Biochemist: The target is a BMC domain-containing protein from Eubacteriales, of a family known for building bacterial microcompartment shells.

Target sequence: MGKIGNAIGVLEISYYSNTVVVVDRALKAADVDIVSFHKKLGGKLCHAVLAGGTSAVEAAIEAAVQAAETVGSDAIKVAAVINAPHPEIMKLLNMIE

The starting design, a 92-residue minibinder: MKKVNFSKEENDFLYLLFFIGSFMGPKEIEKRFPGFSEKEYEANARAAAKGEIKVNPEQFEALFRAMIKKSDSESFRALLKALLEKVEKANQ

Predicted complex (target, then binder):
Amino acid sequence: MGKIGNAIGVLEISYYSNTVVVVDRALKAADVDIVSFHKKLGGKLCHAVLAGGTSAVEAAIEAAVQAAETVGSDAIKVAAVINAPHPEIMKLLNMIE
Amino acid sequence: MKKVNFSKEENDFLYLLFFIGSFMGPKEIEKRFPGFSEKEYEANARAAAKGEIKVNPEQFEALFRAMIKKSDSESFRALLKALLEKVEKANQ
Repeated sequence: MGKIGNAIGVLEISYYSNTVVVVDRALKAADVDIVSFHKKLGGKLCHAVLAGGTSAVEAAIEAAVQAAETVGSDAIKVAAVINAPHPEIMKLLNMIE
Repeated sequence: MKKVNFSKEENDFLYLLFFIGSFMGPKEIEKRFPGFSEKEYEANARAAAKGEIKVNPEQFEALFRAMIKKSDSESFRALLKALLEKVEKANQ
């Protein structure tokens, strides 16, 4: 079955309204949690980091990409899955205000 | 610029570092980990997402040395030292 993998999914999405739709779809598609969410440029650029097992994160990111087609094909600037990120880099991630 | 063969884990680390820098702001990252402009953080994050990082050896060496010097984590320093060695070898 799915092995324990501390994976994260990273989404950079244009506009806050698009981000709400895309992230909602990702959360509903798989057993993942939001571990970071930040807005920049008055909501014109958002990023979300999702965490879970590797398979769950992959499914969530796939769902996010598919959902982005319904809100605007150019909405996602980055969609990435990262397995077992180093704890120190995760500390840096938590410093984003 | 040099192409360096980073492992999957090394590439993911670099992606996260440059991704964080593109959102944290270049002044805060430069204060902690100097050597890259705001545009370079964004460009390197995009390149890492595609697995296409190109290395300016002087910039990458300076970044890794600065991070090694400031880190209290032995495993993080070990990761940074491995990256530094790859960049140094590619520059030879």

What is the site like?

Structural biologist: All the structures and binding effects we discuss are computed predictions, not measurements. The target offers a hydrophobic surface, with Ile8, Val10, Val78 and Ile82 on strands and Ile89, Leu92 and Leu93 on a helix, bordered by Glu12, Lys40, His47, His86 and Glu88. The binder lays its first helix across it. We'll compare each design with the template, meaning the best design so far.

Biochemist: What does Asp12Val/Leu17Tyr do?

Structural biologist: It is predicted to impair binding severely. In the starting design, these first-helix residues meet target Ile82 and Ile89, respectively. The mutant cannot be placed reliably on the target, so there are no new contacts to explain the loss.

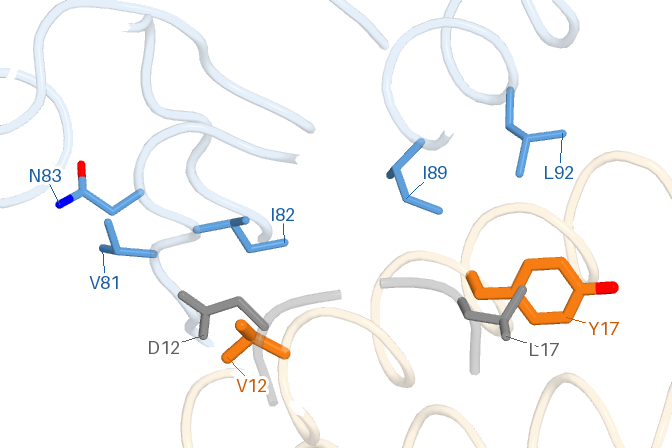
Asp12Val/Leu17Tyr near target Ile82 and Ile89, with old side chains gray, new ones orange and target residues blue. Throughout, dashed lines are the polar contacts of just the one model drawn; a bond that most other predictions lack is treated as absent in the text.

Biochemist: And Phe23Leu/Asn56Asp?

Structural biologist: Predicted binding is stronger, and this becomes the template. On the first helix, Leu23 keeps phenylalanine's contacts with target Lys40, His47 and Ile96 and adds His38, while binder Glu38 gains a salt bridge to target Lys40. Loop position 56 makes no lasting contact either way. Leucine may fit better than the flat ring, though neither mutation is tested alone.

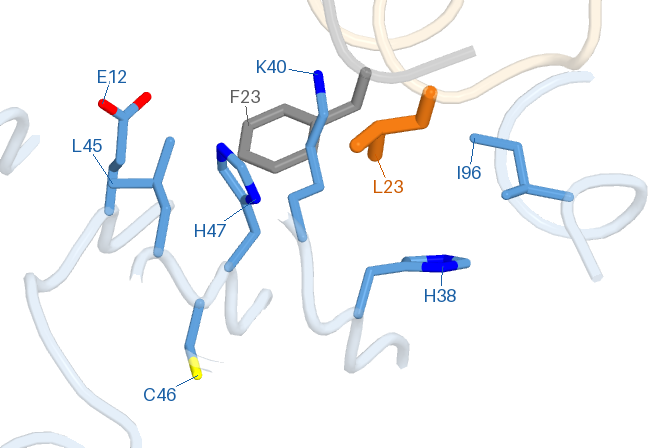
Phe23Leu beside target His38, Lys40, His47 and Ile96.

Biochemist: How about Lys8Tyr/Leu23Thr?

Structural biologist: That design is predicted to bind worse. Thr23 retains target His47 but loses His38, Lys40 and Ile96, probably because it is too short to span them. Earlier in the same helix, Tyr8 gives up lysine's faint contact with target Val81.

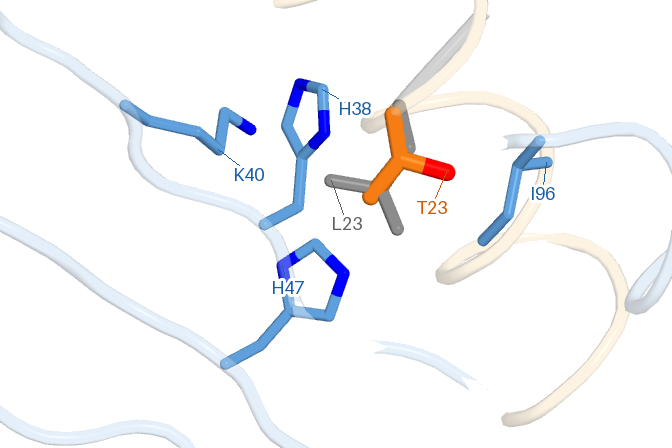
Leu23Thr with target His38, Lys40, His47 and Ile96.

Biochemist: What happens with Arg32Glu/Phe76Gln?

Structural biologist: Predicted binding is far weaker, with no dependable bound arrangement. In the template, Arg32 on the second helix rests against target Met95. Phe76 on the fifth contacts target His86, Glu88 and Ile89, with a backbone hydrogen bond to His86. Losing that aromatic cover could be costly, as could the charge reversal at 32.

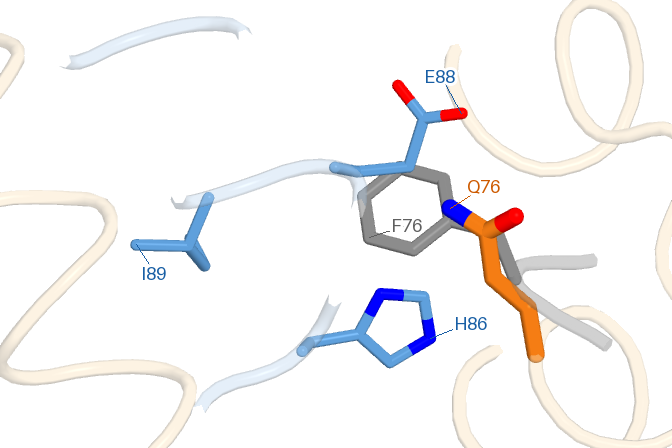
Phe76Gln near target His86, Glu88 and Ile89.

Biochemist: And Phe19Leu/Glu42Arg?

Structural biologist: This pair is predicted to improve binding, and both mutations join the template. On the first helix, Phe19 touched target Val10, His47 and Val49, whereas Leu19 keeps only His47. On the third, Glu42 grazed target Lys40 and Leu45, and Arg42 grazes Leu41 and Leu45. Binder Arg46 gains contact with target Lys77, but binder Ser22 loses its backbone hydrogen bond to target Lys40. These exchanges don't clearly explain the gain.

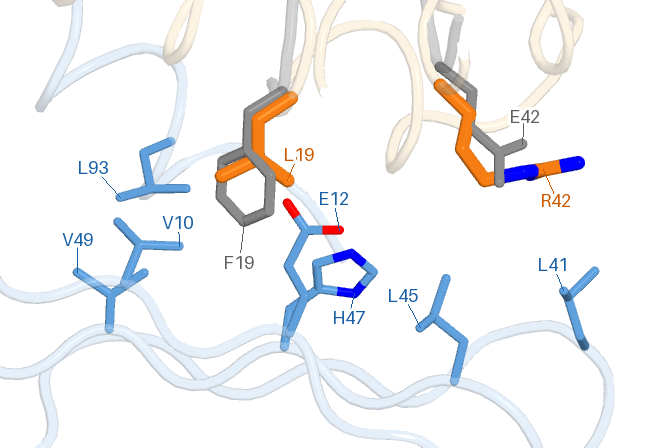
Phe19Leu/Glu42Arg among target Val10, Leu41, Leu45, His47 and Val49.

Biochemist: What comes of Tyr15Ala/Leu79Thr?

Structural biologist: It is expected to be a much weaker binder. Tyr15, on the first helix, lies against target Val10, Val78 and Ile82 and hydrogen-bonds to Glu12. Alanine does none of this, and binder Asp12 also loses target Ile82. On the fifth helix, Leu79Thr removes only a marginal contact with target His86, so the missing tyrosine is the likelier cause.

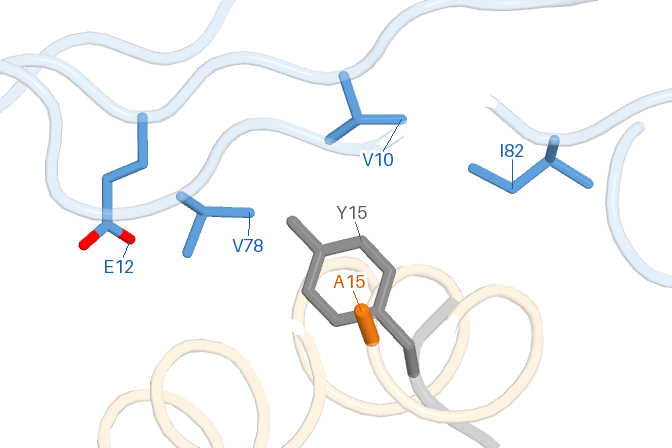
Tyr15Ala facing target Val10, Glu12, Val78 and Ile82.

Biochemist: How does Arg32Tyr/Ala45Phe fare?

Structural biologist: It is predicted to diminish binding greatly. Tyr32 keeps arginine's contact with target Met95. On the third helix, Phe45 reaches target Val10, Glu12, His47 and Val78, where alanine had no steady partner. But binder Tyr15 loses its hydrogen bond to target Glu12, and binder Arg46 loses target Lys77. The new ring may crowd a patch that is already well served.

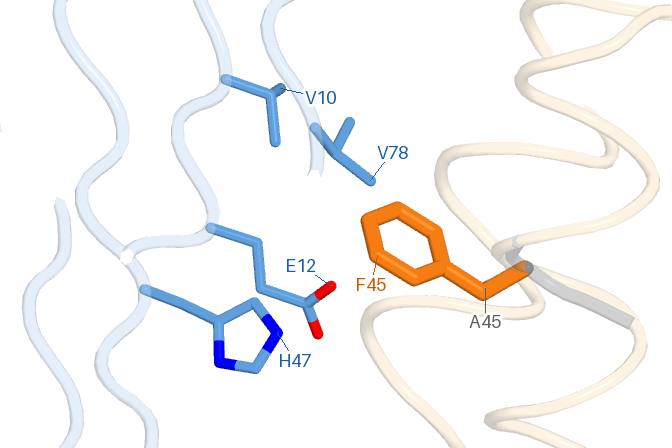
Ala45Phe with target Val10, Glu12, His47 and Val78.

Biochemist: And Ile20Val/Ala45Phe?

Structural biologist: Predicted binding is again far weaker. Phe45 makes the same contacts, and the same losses at binder Tyr15 and Arg46 recur, which supports the crowding idea. On the first helix, the shorter Val20 keeps target Leu92, Leu93 and Ile96 but no longer reaches Ile89, so it may contribute too.

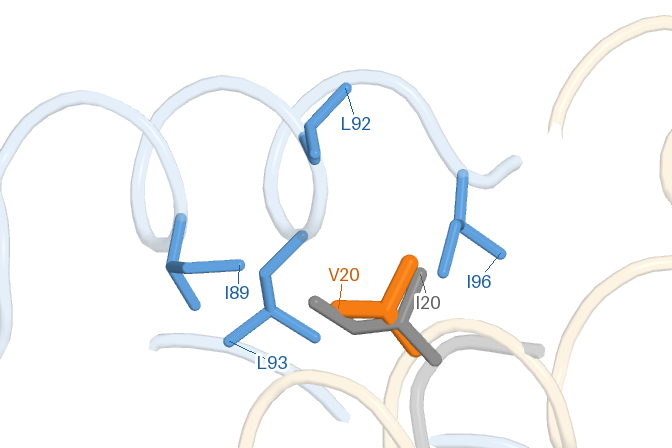
Ile20Val against target Ile89, Leu92, Leu93 and Ile96.

Biochemist: What about Leu23Asn/Arg42Val?

Structural biologist: The design is predicted to bind much worse. Asn23 hydrogen-bonds to target Lys40 and touches His38 and Ile96, but loses leucine's contact with His47. Val42 settles against target Leu41, which arginine only brushed. Elsewhere, binder Leu17 and Phe33 lose target Ile89 and Leu92, respectively. The new hydrogen bond may not repay the lost hydrophobic packing.

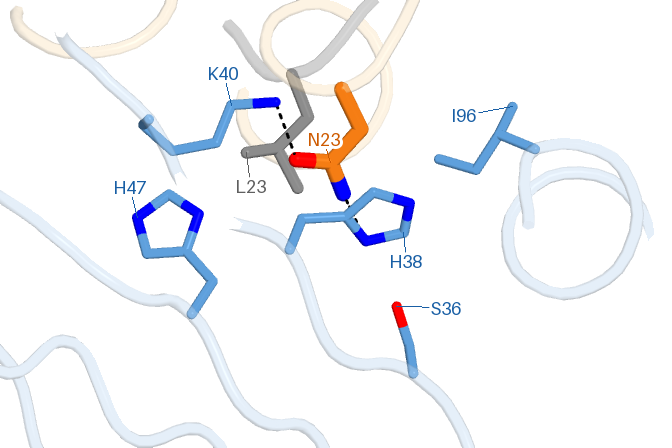
Leu23Asn near target His38, Lys40, His47 and Ile96.

Biochemist: What is the effect of Asp12Phe/Leu17Met?

Structural biologist: It is predicted to impair binding heavily. Phe12 meets target Ile82 as aspartate did, finding no new partner for its ring, while Met17 only skims target Ile89, which leucine held. Binder Ile20 also loses Ile89, and binder Tyr15 loses its hydrogen bond, suggesting a less snug first helix.

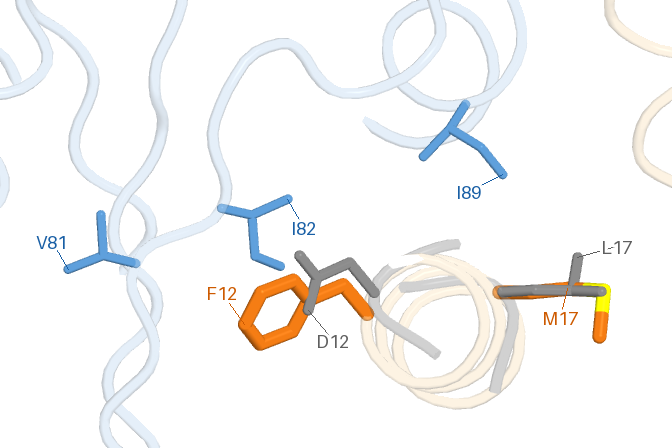
Asp12Phe/Leu17Met beside target Val81, Ile82 and Ile89.

Biochemist: And Ala49Met/Phe76Gln?

Structural biologist: This is expected to be a far weaker binder. In the template, Ala49 touches target Val78 and Phe76 covers target His86, Glu88 and Ile89, but the mutant's placement is too uncertain to read. Both designs containing Phe76Gln behave this way, which casts suspicion on it without isolating it.

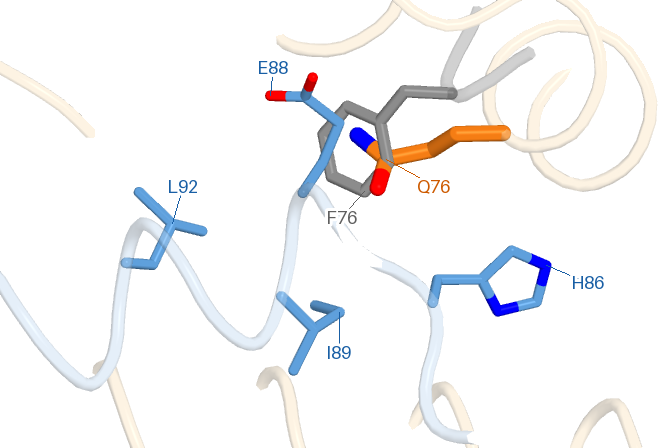
Phe76Gln with target His86, Glu88, Ile89 and Leu92.

Biochemist: What about Ala49Leu/Phe76Asp, at the same positions?

Structural biologist: Predicted binding is much weaker. Leu49 still touches target Val78, but binder Tyr15 no longer does. Asp76 makes a backbone hydrogen bond to target His86 and touches Pro87, yet loses Ile89 and brings its negative charge close to Glu88. Repulsion and lost packing are plausible costs, and bulk at 49 may displace the tyrosine.

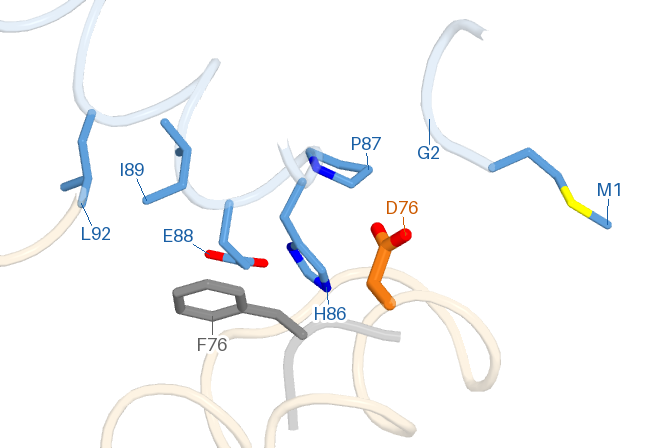
Phe76Asp among target His86, Pro87, Glu88 and Ile89.

Biochemist: How does Leu17Trp/Ile20Met turn out?

Structural biologist: It is predicted to bind far worse. Trp17 leaves target Ile89 for Leu92, Leu93 and Ile96, which binder Ile20 used to cover, and Met20 keeps only Leu93. The binder shifts, losing its Tyr15 hydrogen bond, Leu16's contact with target Ile8 and Leu23's with target Lys40. The bulky indole may push the helix out of position.

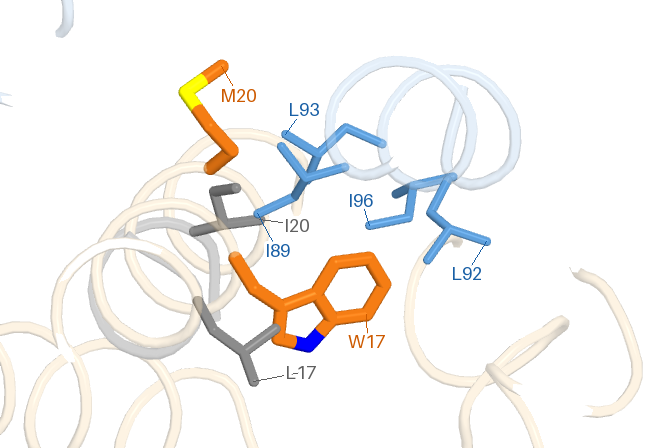
Leu17Trp/Ile20Met along target Ile89, Leu92, Leu93 and Ile96.

Biochemist: And Tyr15Leu/Leu16Tyr?

Structural biologist: The swap is predicted to diminish binding sharply. On the first helix, Tyr16 keeps leucine's contacts with target Ile8, Ile82 and Ile89 and adds Val10, Pro85, Met90 and Leu93. Leu15, however, retains only target Ile82, losing Val10, Val78 and the bond to Glu12. Broader contact next door apparently cannot replace a tyrosine at 15.

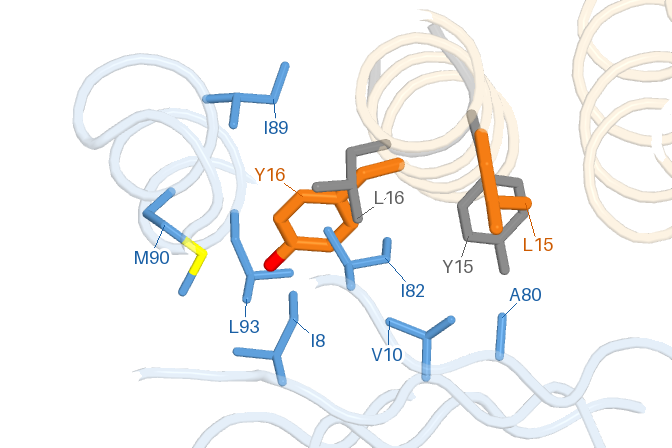
Tyr15Leu/Leu16Tyr with target Ile8, Val10, Ile82, Ile89 and Met90.

Biochemist: What does Asp12Phe/Tyr15Trp give?

Structural biologist: It is expected to be a much weaker binder. No trustworthy complex emerges, so we can't see what replaces the contacts both binder positions made around target Ile82. Tryptophan is aromatic but larger than tyrosine and lacks its hydroxyl, so it may fit poorly, though Phe12 could also be responsible.

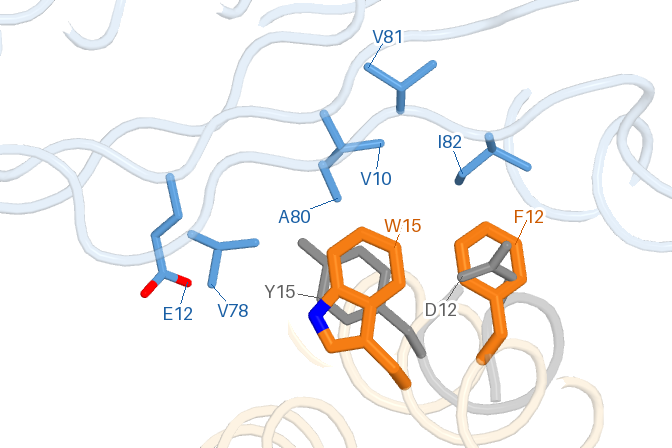
Asp12Phe/Tyr15Trp near target Val10, Glu12, Val78 and Ile82.

Biochemist: And Leu23Gln/Glu38Trp?

Structural biologist: Predicted binding is far weaker. Gln23 touches target His38, His47 and Ile96 and hydrogen-bonds to His47, but loses Lys40. On the third helix, Trp38 drops glutamate's slight contact with that lysine. The binder's Tyr15 hydrogen bond goes too, as does Phe76's contact with target Ile89. A polar group at 23 again seems a poor exchange for leucine, perhaps because it must shed water.

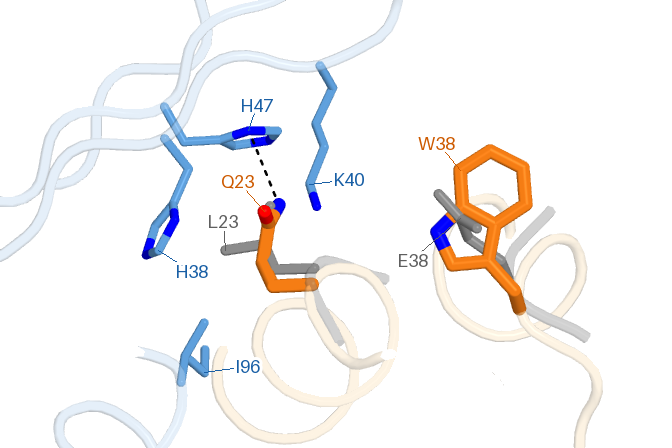
Leu23Gln/Glu38Trp beside target His38, Lys40, His47 and Ile96.

Biochemist: What happens with Phe13Ala/Leu19Ile?

Structural biologist: The pair is predicted to impair binding. Both first-helix contacts become tenuous, position 13 with target Ile89 and position 19 with target His47, and binder Tyr15 loses its hydrogen bond. Alanine lacks phenylalanine's reach, and isoleucine branches nearer the backbone than leucine, which may account for the looser fit.

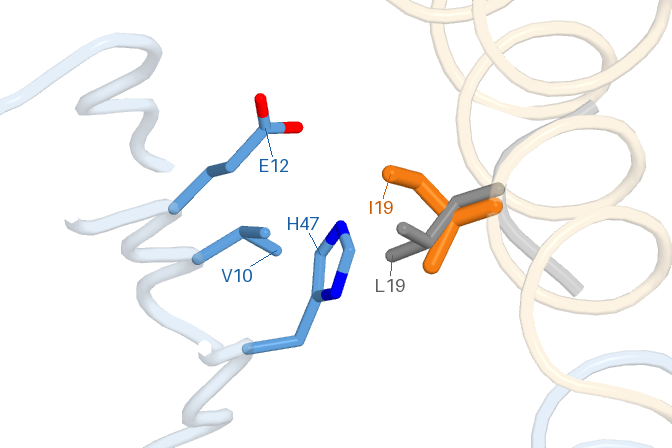
Leu19Ile with target Val10, Glu12 and His47.

Biochemist: How about Tyr15Lys/Met67Val?

Structural biologist: That design is predicted to bind much worse, and its position on the target is unresolved. Met67, on the fourth helix, only grazed target Leu92, so I suspect position 15. Lysine could in principle pair with target Glu12, but has no ring to cover Val10, Val78 and Ile82.

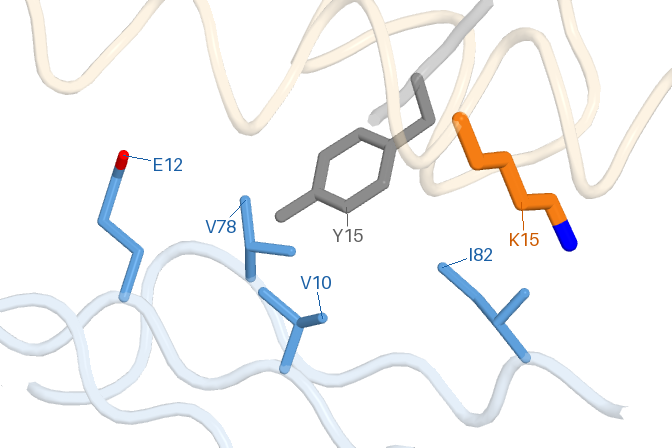
Tyr15Lys facing target Val10, Glu12, Val78 and Ile82.

Biochemist: And Met24Ile/Arg46Gln?

Structural biologist: It is predicted to diminish binding greatly. Met24, in the loop after the first helix, touched target Ile96. Arg46, on the third helix, formed a salt bridge with target Glu12 and leaned on Lys77. Neither replacement keeps a steady contact. Both are shorter and glutamine is uncharged, so lost reach and charge pairing may each matter.

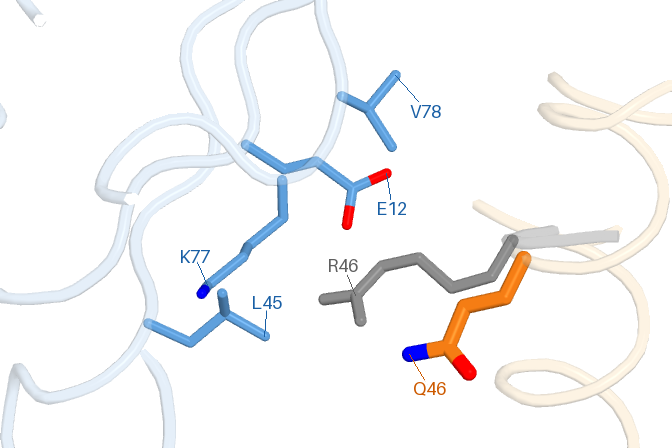
Arg46Gln near target Glu12, Leu45, Lys77 and Val78.

Biochemist: Which design is best overall?

Structural biologist: The template carrying Phe19Leu/Phe23Leu/Glu42Arg/Asn56Asp. It is expected to be a much stronger binder than the starting design, and its interface is modelled with confidence.

Its sequence: MKKVNFSKEENDFLYLLFLIGSLMGPKEIEKRFPGFSEKEYRANARAAAKGEIKVDPEQFEALFRAMIKKSDSESFRALLKALLEKVEKANQ

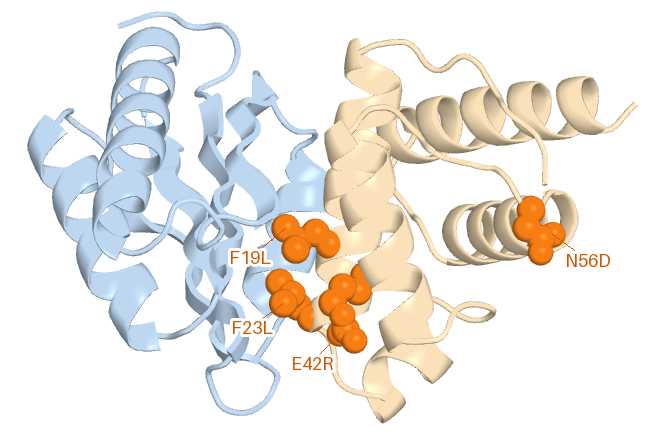
The final complex, with the target pale blue, the binder pale orange and the side chains of Phe19Leu/Phe23Leu/Glu42Arg/Asn56Asp as orange spheres.

Biochemist: So what does this target want from a binder?

Structural biologist: The mutations come in pairs, so individual preferences are inferences. The predictions favor a closely fitted, mostly hydrophobic first helix. Binder Tyr15 supplies a ring for target Val10, Val78 and Ile82 and a hydroxyl for Glu12. Binder Phe13, Leu16, Leu17 and Ile20 gather around target Ile89, and medium-sized leucines at 19 and 23 suit the surface around target His47.

Beyond that helix, they favor the binder's long, positive Arg46 opposite target Glu12, its aromatic Phe76 over target His86, Glu88 and Ile89, and its flexible Met24 beside target Ile96, with small residues at binder positions 45 and 49.

They disfavor replacing the binder's Tyr15, putting polar side chains at 23 or 76, especially a negative one near target Glu88, and adding bulky rings at 16, 17 or 45. New contacts seem to be worth little here when they disturb the packing and hydrogen bond of that tyrosine.